Picture a tryptophan on the flank of a helix, with an isoleucine on one side and a side-chain-free glycine nearly a turn along. That is the landmark of our site on the target, beta-phosphoglucomutase from the Terrabacteria group. Facing it is a minibinder of 65 residues. Every structure I describe and every effect on binding comes from a prediction model, with no laboratory test behind it.

Here is the target: MPRIEAFIFDLDGVITDTAEYHYLAWKQLADEEGYPFTREDNEQLRGVSRRESLNRLLKGAPIAEEKAQEYMERKNQYYKHYLNEITPANALPNVPEFLRAARLAGVKLGIGSASKNAVDVLQRLQLMDAFDAVGDGYSVVNAKPAPDLFIWVAGRLGVNPSHAVVFEDAEAGIDAALQGGFWTVGVGAEHNVYRAHLKAPNGLAELDVISLMQHFQAL

And here is the starting binder: SVSFSGFTREELITRLENAIKTVQRMIQSVEEAQKQGNDTESIRELRRNLLRILKYLQEELQELQ

Predicted starting complex, target first:
């Protein structure tokens, strides 16, 4: 029997890049409240929580908790509005082709995203039907680097973690997959994914499904 | 490049032990949801799959020991 039965993907940074929409949502809030906010400022928000993003936008300025919650909720509503601009063209290079090749190879496909907006994004990408299971920000209590989300997806797919490959661009996600007993492919900046079994800095576009499966099956 | 010799037998055992503990915790969480009245077909299917995963991980661990 084949050793690799499933591929499980993070959404942001692997399937699509929503960084521009996060920037636009924060920029709109910042403009309305009179805070300076540039694309360079936005680069400091990569990989941090919504709360920490707000703290960095405020540059240490004090804020009452009730107002902070209102800002974060308003930013999320703006972000959800910008998700309406997502089209299939927003899939990262070679993503639809890679997913199709994996399905033709008989591999089950899953999403493991911390985002509560993952289903909406996948629907707008017209990729929801590519996946047999979608784990999102509602699926588990313990977030990455806990392995819970990827194990939940493996459970929905009915596959063993040691027969699945997780694709991730973030250190917490690679750590979650390793703790869950998954094989790992790290995409993007190497310093975020140095513990991954394989690294593909340019994303799925530099990977071939059959070669990838042969690599892990030879182990 | 990838180094598959970076995972010793002992490291594989530790990862399997951690995965088993996580699956057991998730099964407990699912069973608690069922006791609280959230006993849908979707939850029953997840529980069955988690139990199958648990058995498989335990068998893998036994083979390494």
């Amino acid at each position: 029997m084949p050793r690799i039965e499933a591929f499980i993907f993070d959404l942001d940074g692997v399937i699509t890049d929503t960084a521009e929409y996060h920037y636009l949502a924060w920029k709109q809030l910042a403009d309305e409240e009179g805070y300076p906010f540039t694309r360079e400022d936005n680069e400091q928000l990569r990989g941090v929580s919504r709360r920490e993003s707000l703290n960095r936008l405020l540059k240490g300025a004090p804020i009452a908790e009730e107002k902070a919650q209102e800002y974060m909720e308003r930013k999320n509503q703006y972000y959800k509005h910008y998700l309406n601009e997502i089209t299939p063209a927003n899939a990262l290079p070679n993503v639809p082709e890679f997913l199709r090749a994996a399905r033709l190879a008989g591999v089950k496909l899953g999403i493991g995203s911390a985002s509560k907006n993952a289903v909406d994004v996948l629907q707008r990408l017209q990729l929801m039907d590519a996946f047999d299971a979608v784990g999102d920000g509602y699926s588990v209590v313990n977030a990455k680097p806990a392995p819970d989300l990827f194990i939940w997806v493996a459970g929905r797919l009915g596959v063993n973690p040691s027969h699945a490959v997780v694709f991730e661009d973030a250190e917490a996600g690679i750590d979650a997959a390793l703790q869950g007993g998954f094989w790992t492919v790290g995409v993007g900046a190497e310093h975020n994914v140095y513990r991954a079994h394989l690294k593909a800095p340019n994303g799925l576009a530099e990977l071939d499904v059959i070669s990838l499966m042969q690599h892990f099956q030879a182990l | 490049s990838v180094s598959f010799s970076g995972f010793t037998r002992e490291e594989l055992i530790t990862r399997l032990e951690n995965a088993i503990k996580t699956v057991q915790r998730m099964i407990q969480s699912v069973e608690e949801a069922q006791k609280q009245g959230n006993d849908t077909e979707s939850i029953r299917e997840l529980r069955r799959n988690l139990l199958r995963i648990l058995k498989y991980l335990q068998e893998e661990l036994q083979e390494l020991q």

The binder's first helix lies against target residues P147, D148, I151, W152 and L178. Its second helix follows the target from W152 to H163, and its opening loop reaches L178 and W183. I compare each design with the best one so far, which I call the baseline.

We begin with R15F and L46I together. The binder's R15, in the first helix, rests on target L178, while L46, in the second, lies against target W152, G155 and R156. What these edits do to predicted binding is weaken it. The model no longer places the binder with confidence, so there are no new contacts to inspect. A rigid ring may fit poorly where a flexible arginine lay, or isoleucine's early branch may crowd the target helix. We cannot separate the two.

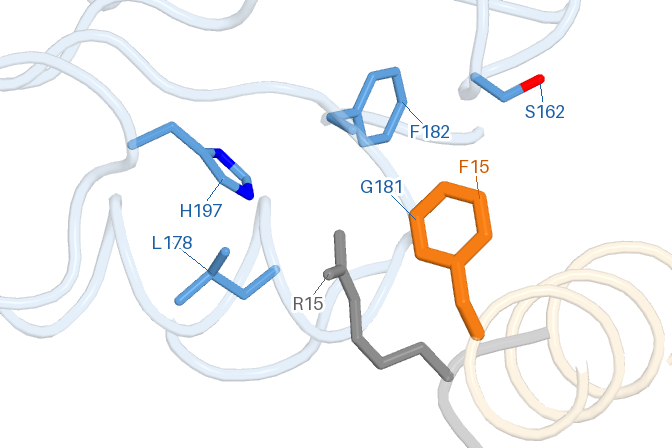
The R15F edit near target L178, G181 and H197, with the old side chain in gray, the new one in orange and target residues in blue. Dashes in these pictures mark polar contacts in a single prediction; some don't hold up in repeat predictions, and the text doesn't count them.

Next comes I53L, on its own. The binder's I53, in the second helix, nestles against target A154, V159 and P161. The predicted verdict on binding: much worse. No reliable pose emerges. Leucine has the same atoms as isoleucine and merely branches farther from the backbone, so I infer that this patch reads shape as well as greasiness.

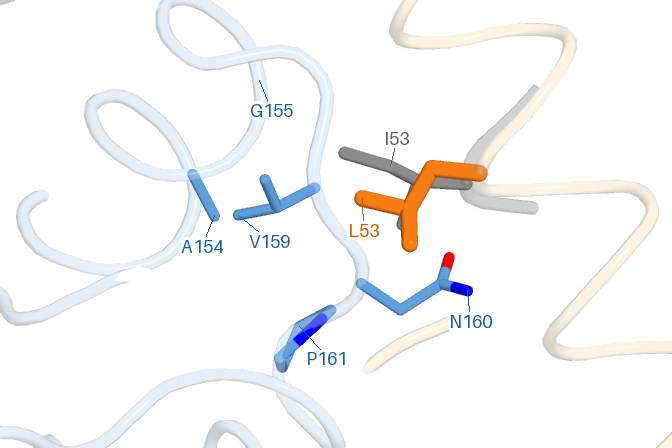
The I53L edit beside target A154, V159 and P161.

Now take A19H. In the binder's first helix, A19 sits directly against target G180. With A19H, the binder is predicted to hold the target far less tightly, and its position becomes uncertain. An alanine facing a glycine lets two backbones come very close, and there is probably no room between them for a ring.

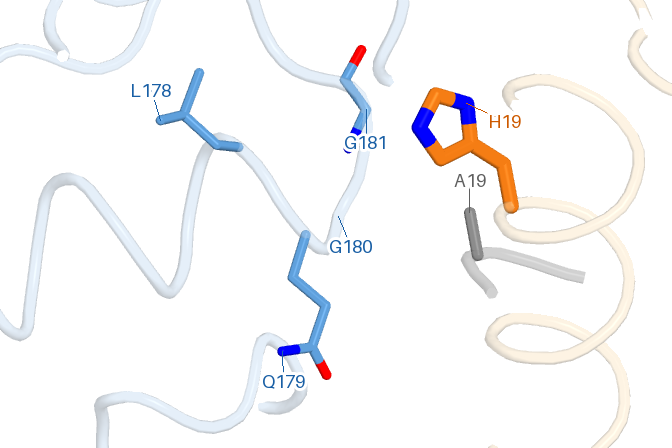
The A19H edit facing target L178, Q179, G180 and G181.

We return to the binder's R15, the arginine on target L178, with R15W alone. In this variant, the modelled association is weaker than in the baseline. Again we have no trustworthy pose. Both phenylalanine and tryptophan have now appeared here in weaker designs, which suggests that a large, mostly nonpolar ring is awkward in this spot.

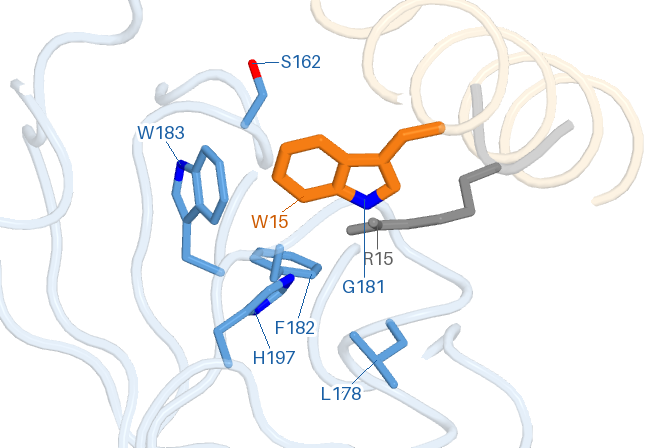
The R15W edit near target L178, W183 and H197.

The next design pairs F7I with T22I. The binder's F7, in the opening loop, leans on target L178, and T22, in the first helix, meets target P147, D148 and I151. Set against the baseline, this pair underperforms in predicted binding, and the model cannot settle on an arrangement. Perhaps the loop misses its flat ring, or perhaps isoleucine is too large and oily beside the charged D148. Either edit could be responsible.

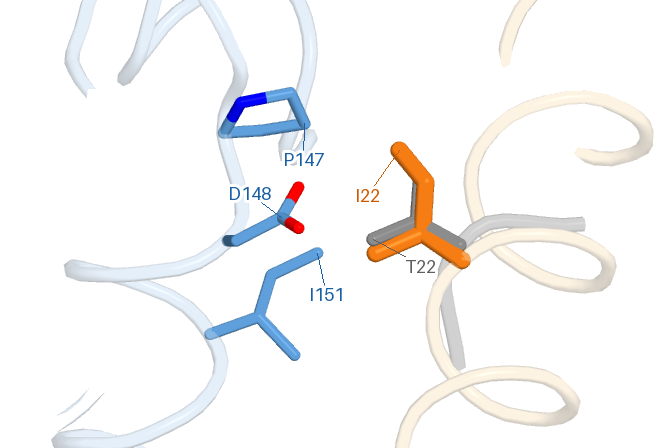
The T22I edit beside target P147, D148 and I151.

Then we have L46K with I53S, both in the binder's second helix. L46 covers target W152, G155 and R156, and I53 covers A154, V159 and P161. These edits are predicted to disfavor binding strongly, and they leave no dependable pose. Lysine would bring a positive charge near the target's R156, while serine would leave a nonpolar patch largely bare. Both are plausible costs, and the second agrees with the sensitivity we saw for I53L.

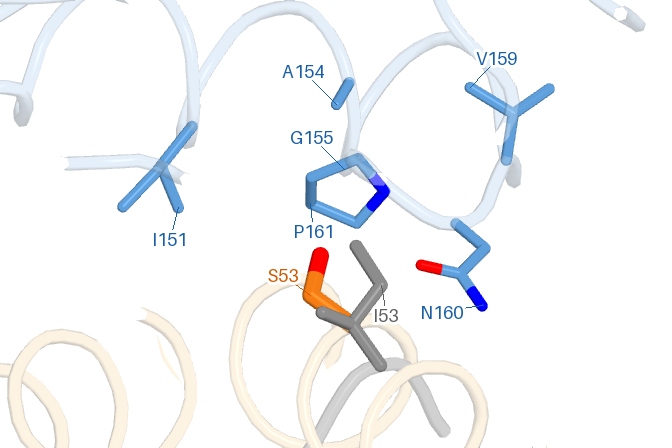
The I53S edit near target A154, V159 and P161.

Consider R52S. From the second helix, the binder's R52 donates a hydrogen bond to the backbone of target G158. What R52S does to predicted binding is leave it about as it is. The serine only grazes target N160, and the hydrogen bond is gone. That bond was apparently worth little, as is common when water can stand in for a flexible side chain. We keep the starting design as our baseline.

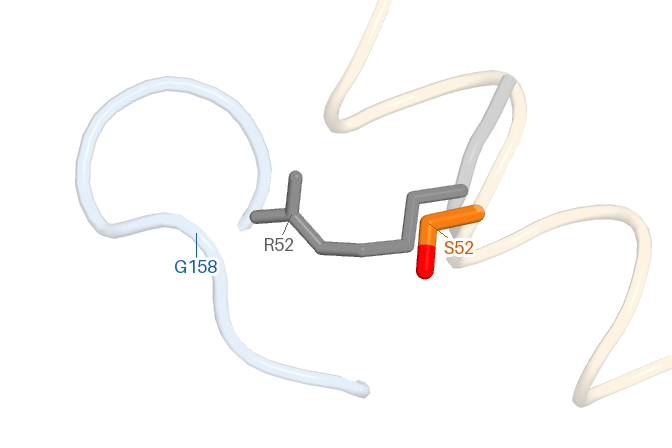
The R52S edit beside target G158.

Now F7H and R15H go in together, replacing the binder's phenylalanine and arginine that both rest on target L178. The computed verdict on binding: greatly improved. H7 still lies on L178 and adds a hydrogen bond to the backbone of target R195. H15 touches L178 and Q179 and hydrogen-bonds to the backbone of L178. Histidine is a compact ring with polar nitrogens, so it can cover a leucine while pairing with nearby backbone. That may be what the larger rings at position 15 could not manage, although neither histidine is tested alone. Both edits enter the baseline.

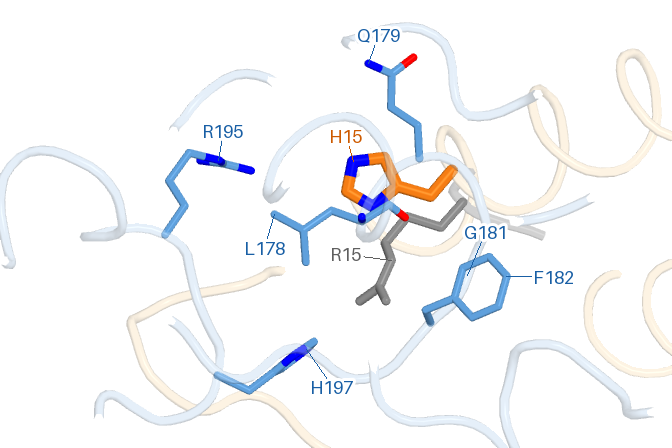
The R15H edit among target L178, Q179 and R195.

On that background we try E11P and L50R. The binder's E11, early in the first helix, forms a salt bridge with target R195, and L50, in the second, just brushes target G155. With these edits, the binder is expected to bind less tightly. P11 makes no lasting contact, R50 forms a salt bridge with target D148, and the whole binder shifts. Its N49 and R52 find new backbone partners, but A19 leaves target G180 and T22 leaves D148 and I151. My reading is that the new bonds do not repay the lost bridge and the unseated first helix.

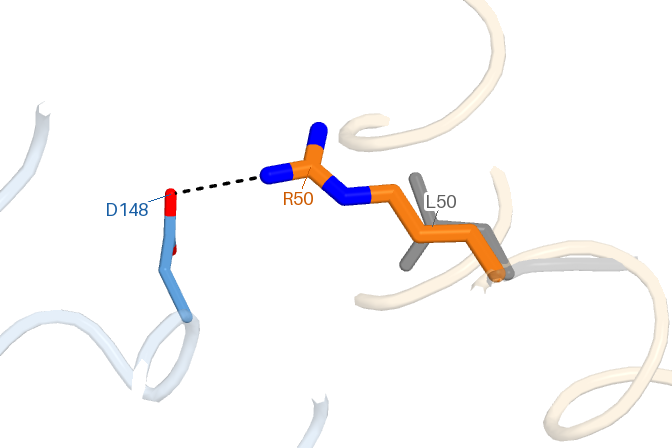
The L50R edit beside target D148, with the old binder laid onto the new pose.

Next are R52Q and Y56W, in the binder's second helix. By now R52 only skims target G158 and N160, while Y56 lies on N160 and H163 and hydrogen-bonds to the latter. In this variant, the predicted association is stronger than in the baseline. Q52 has no consistent partner, W56 settles on target V159 and N160, and the binder's E60 gains a hydrogen bond to N160. Since position 52 mattered little before, I suspect the broader tryptophan ring is helping, but this design cannot prove it. We carry both edits forward.

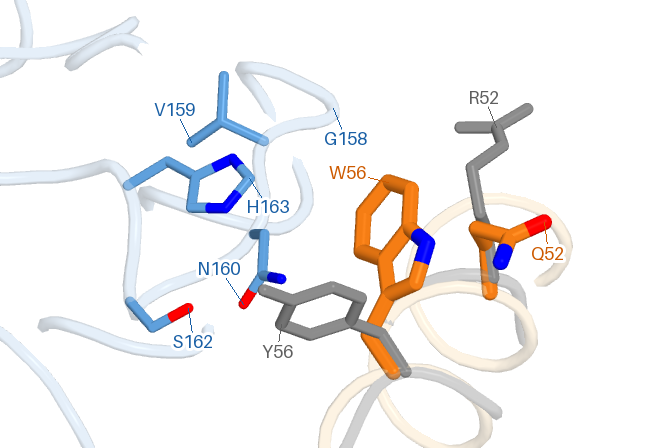
The Y56W and R52Q edits near target G158, V159, N160 and H163.

Now look at F4V with R25Y. The binder's F4, in the opening loop, rests on target W183, and R25, in the first helix, makes a salt bridge with target D148. In predicted binding, the pair falls short of the baseline. V4 makes only glancing contact with target H197, L198 and H215, and Y25 with N142 and D148. An aromatic contact and a charge pair have both given way to faint touches, and either loss could account for the result.

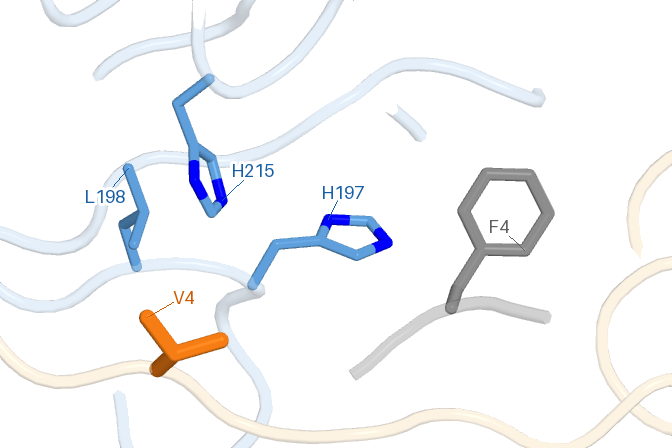
The F4V edit near target H197, L198 and H215, with the old binder laid onto the new pose.

Here is L46Q alone. In the current baseline, the binder's L46 lies on target G155 and R156. This edit has a roughly neutral influence on modelled binding. Q46 turns to target W152, and the contacts reshuffle: the binder's L12, W56 and L57 gain some, while H15, T22 and M26 lose some. The exchanges seem to cancel, so position 46 need not be strictly hydrophobic. The baseline keeps its leucine.

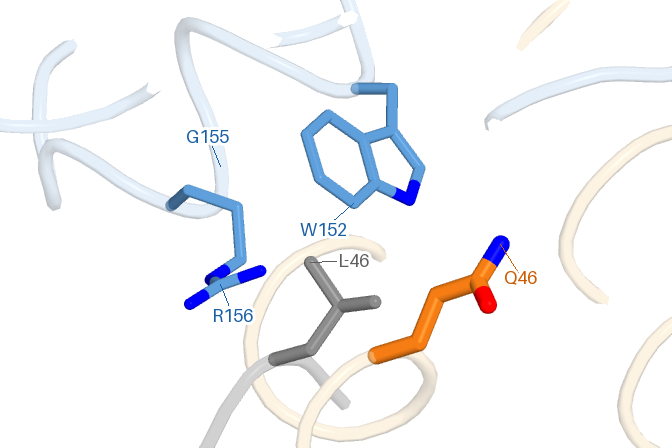
The L46Q edit beside target W152, G155 and R156.

The following design combines R25Q with L46F, replacing the binder's arginine paired with target D148 and its leucine on target G155 and R156. What they do to predicted binding is weaken it sharply. Q25 holds on to nothing, and F46 lies against target W152. The binder's W56 picks up target G158, but M26 loses W152, and T22 loses D148 and I151. The phenyl ring may be pushing the first helix away, or that helix may need its salt bridge. Both designs that remove R25 fare worse, though each carries another edit.

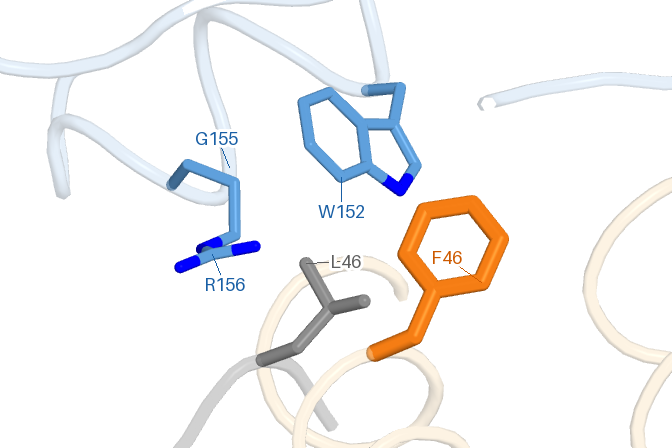
The L46F edit beside target W152, G155 and R156.

Take M26L. The binder's M26, in the first helix, spans target D148, I151 and W152. The predicted verdict on binding: improved. L26 keeps I151 and W152 and lets go of D148, while the binder's L46 regains W152. Farther off, the backbone of its S1 picks up a hydrogen bond to target E206. Leucine is shorter and less flexible than methionine, and it probably fits the nonpolar pair more neatly while leaving room for L46. This becomes the baseline.

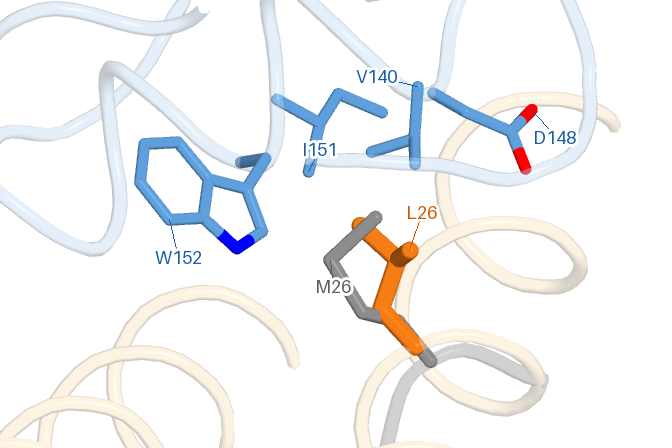
The M26L edit beside target D148, I151 and W152.

Now V2I and E60Q. The binder's V2, in the opening loop, lightly touches target L198, K199 and L207, and E60, in the second helix, hydrogen-bonds to target N160 and S162. With these edits, the binder is predicted to bind about as tightly as before. I2 has no stable contact, Q60 only skims its former partners, and the loop loses its hold on target L198, K199 and E206. The contacts do not explain why this costs so little. Neither edit is kept.

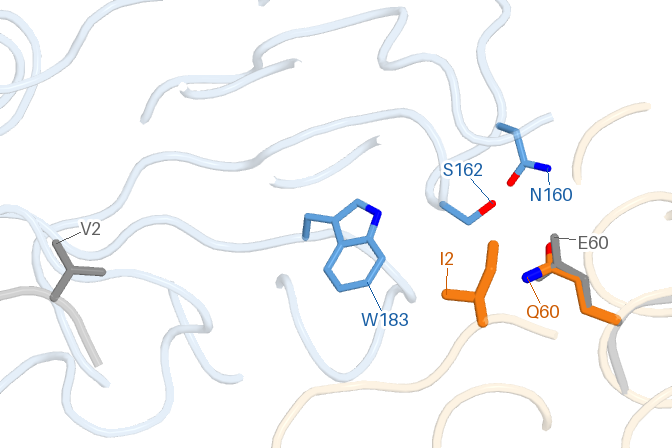
The V2I and E60Q edits with target N160, S162 and W183, the old binder laid onto the new pose.

That leaves the M26L design as the best overall. It carries F7H, R15H, M26L, R52Q and Y56W, has a confidently modelled interface, and is predicted to bind far better than the start.

Its sequence is: SVSFSGHTREELITHLENAIKTVQRLIQSVEEAQKQGNDTESIRELRRNLLQILKWLQEELQELQ

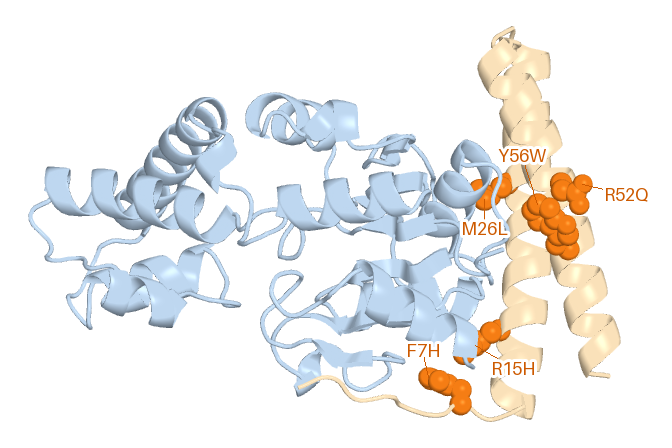
The whole final complex, with the target in pale blue, the binder in pale orange and the side chains that differ from the start as orange spheres.

So what does this target want? At the center, the predictions favor a close nonpolar fit: a tiny alanine at binder position 19 against target G180, leucine at 26 on target I151 and W152, and isoleucine at 53 against target A154 and P161. Around target L178, they favor histidines at binder positions 7 and 15, taken as a pair, which combine packing with hydrogen bonds to the backbone. Tryptophan at 56 is favored over target V159 and N160, at least alongside glutamine at 52.

On less direct evidence, they favor keeping the binder's F4, its T22, and the charge pairs from E11 to target R195 and from R25 to target D148. Binder position 46 accepts leucine or glutamine, and positions 2, 52 and 60 look forgiving. The things to avoid are bulk at 19, a large nonpolar ring at 15, even a subtle change of shape at 53, and new contacts that come at the price of unseating the first helix.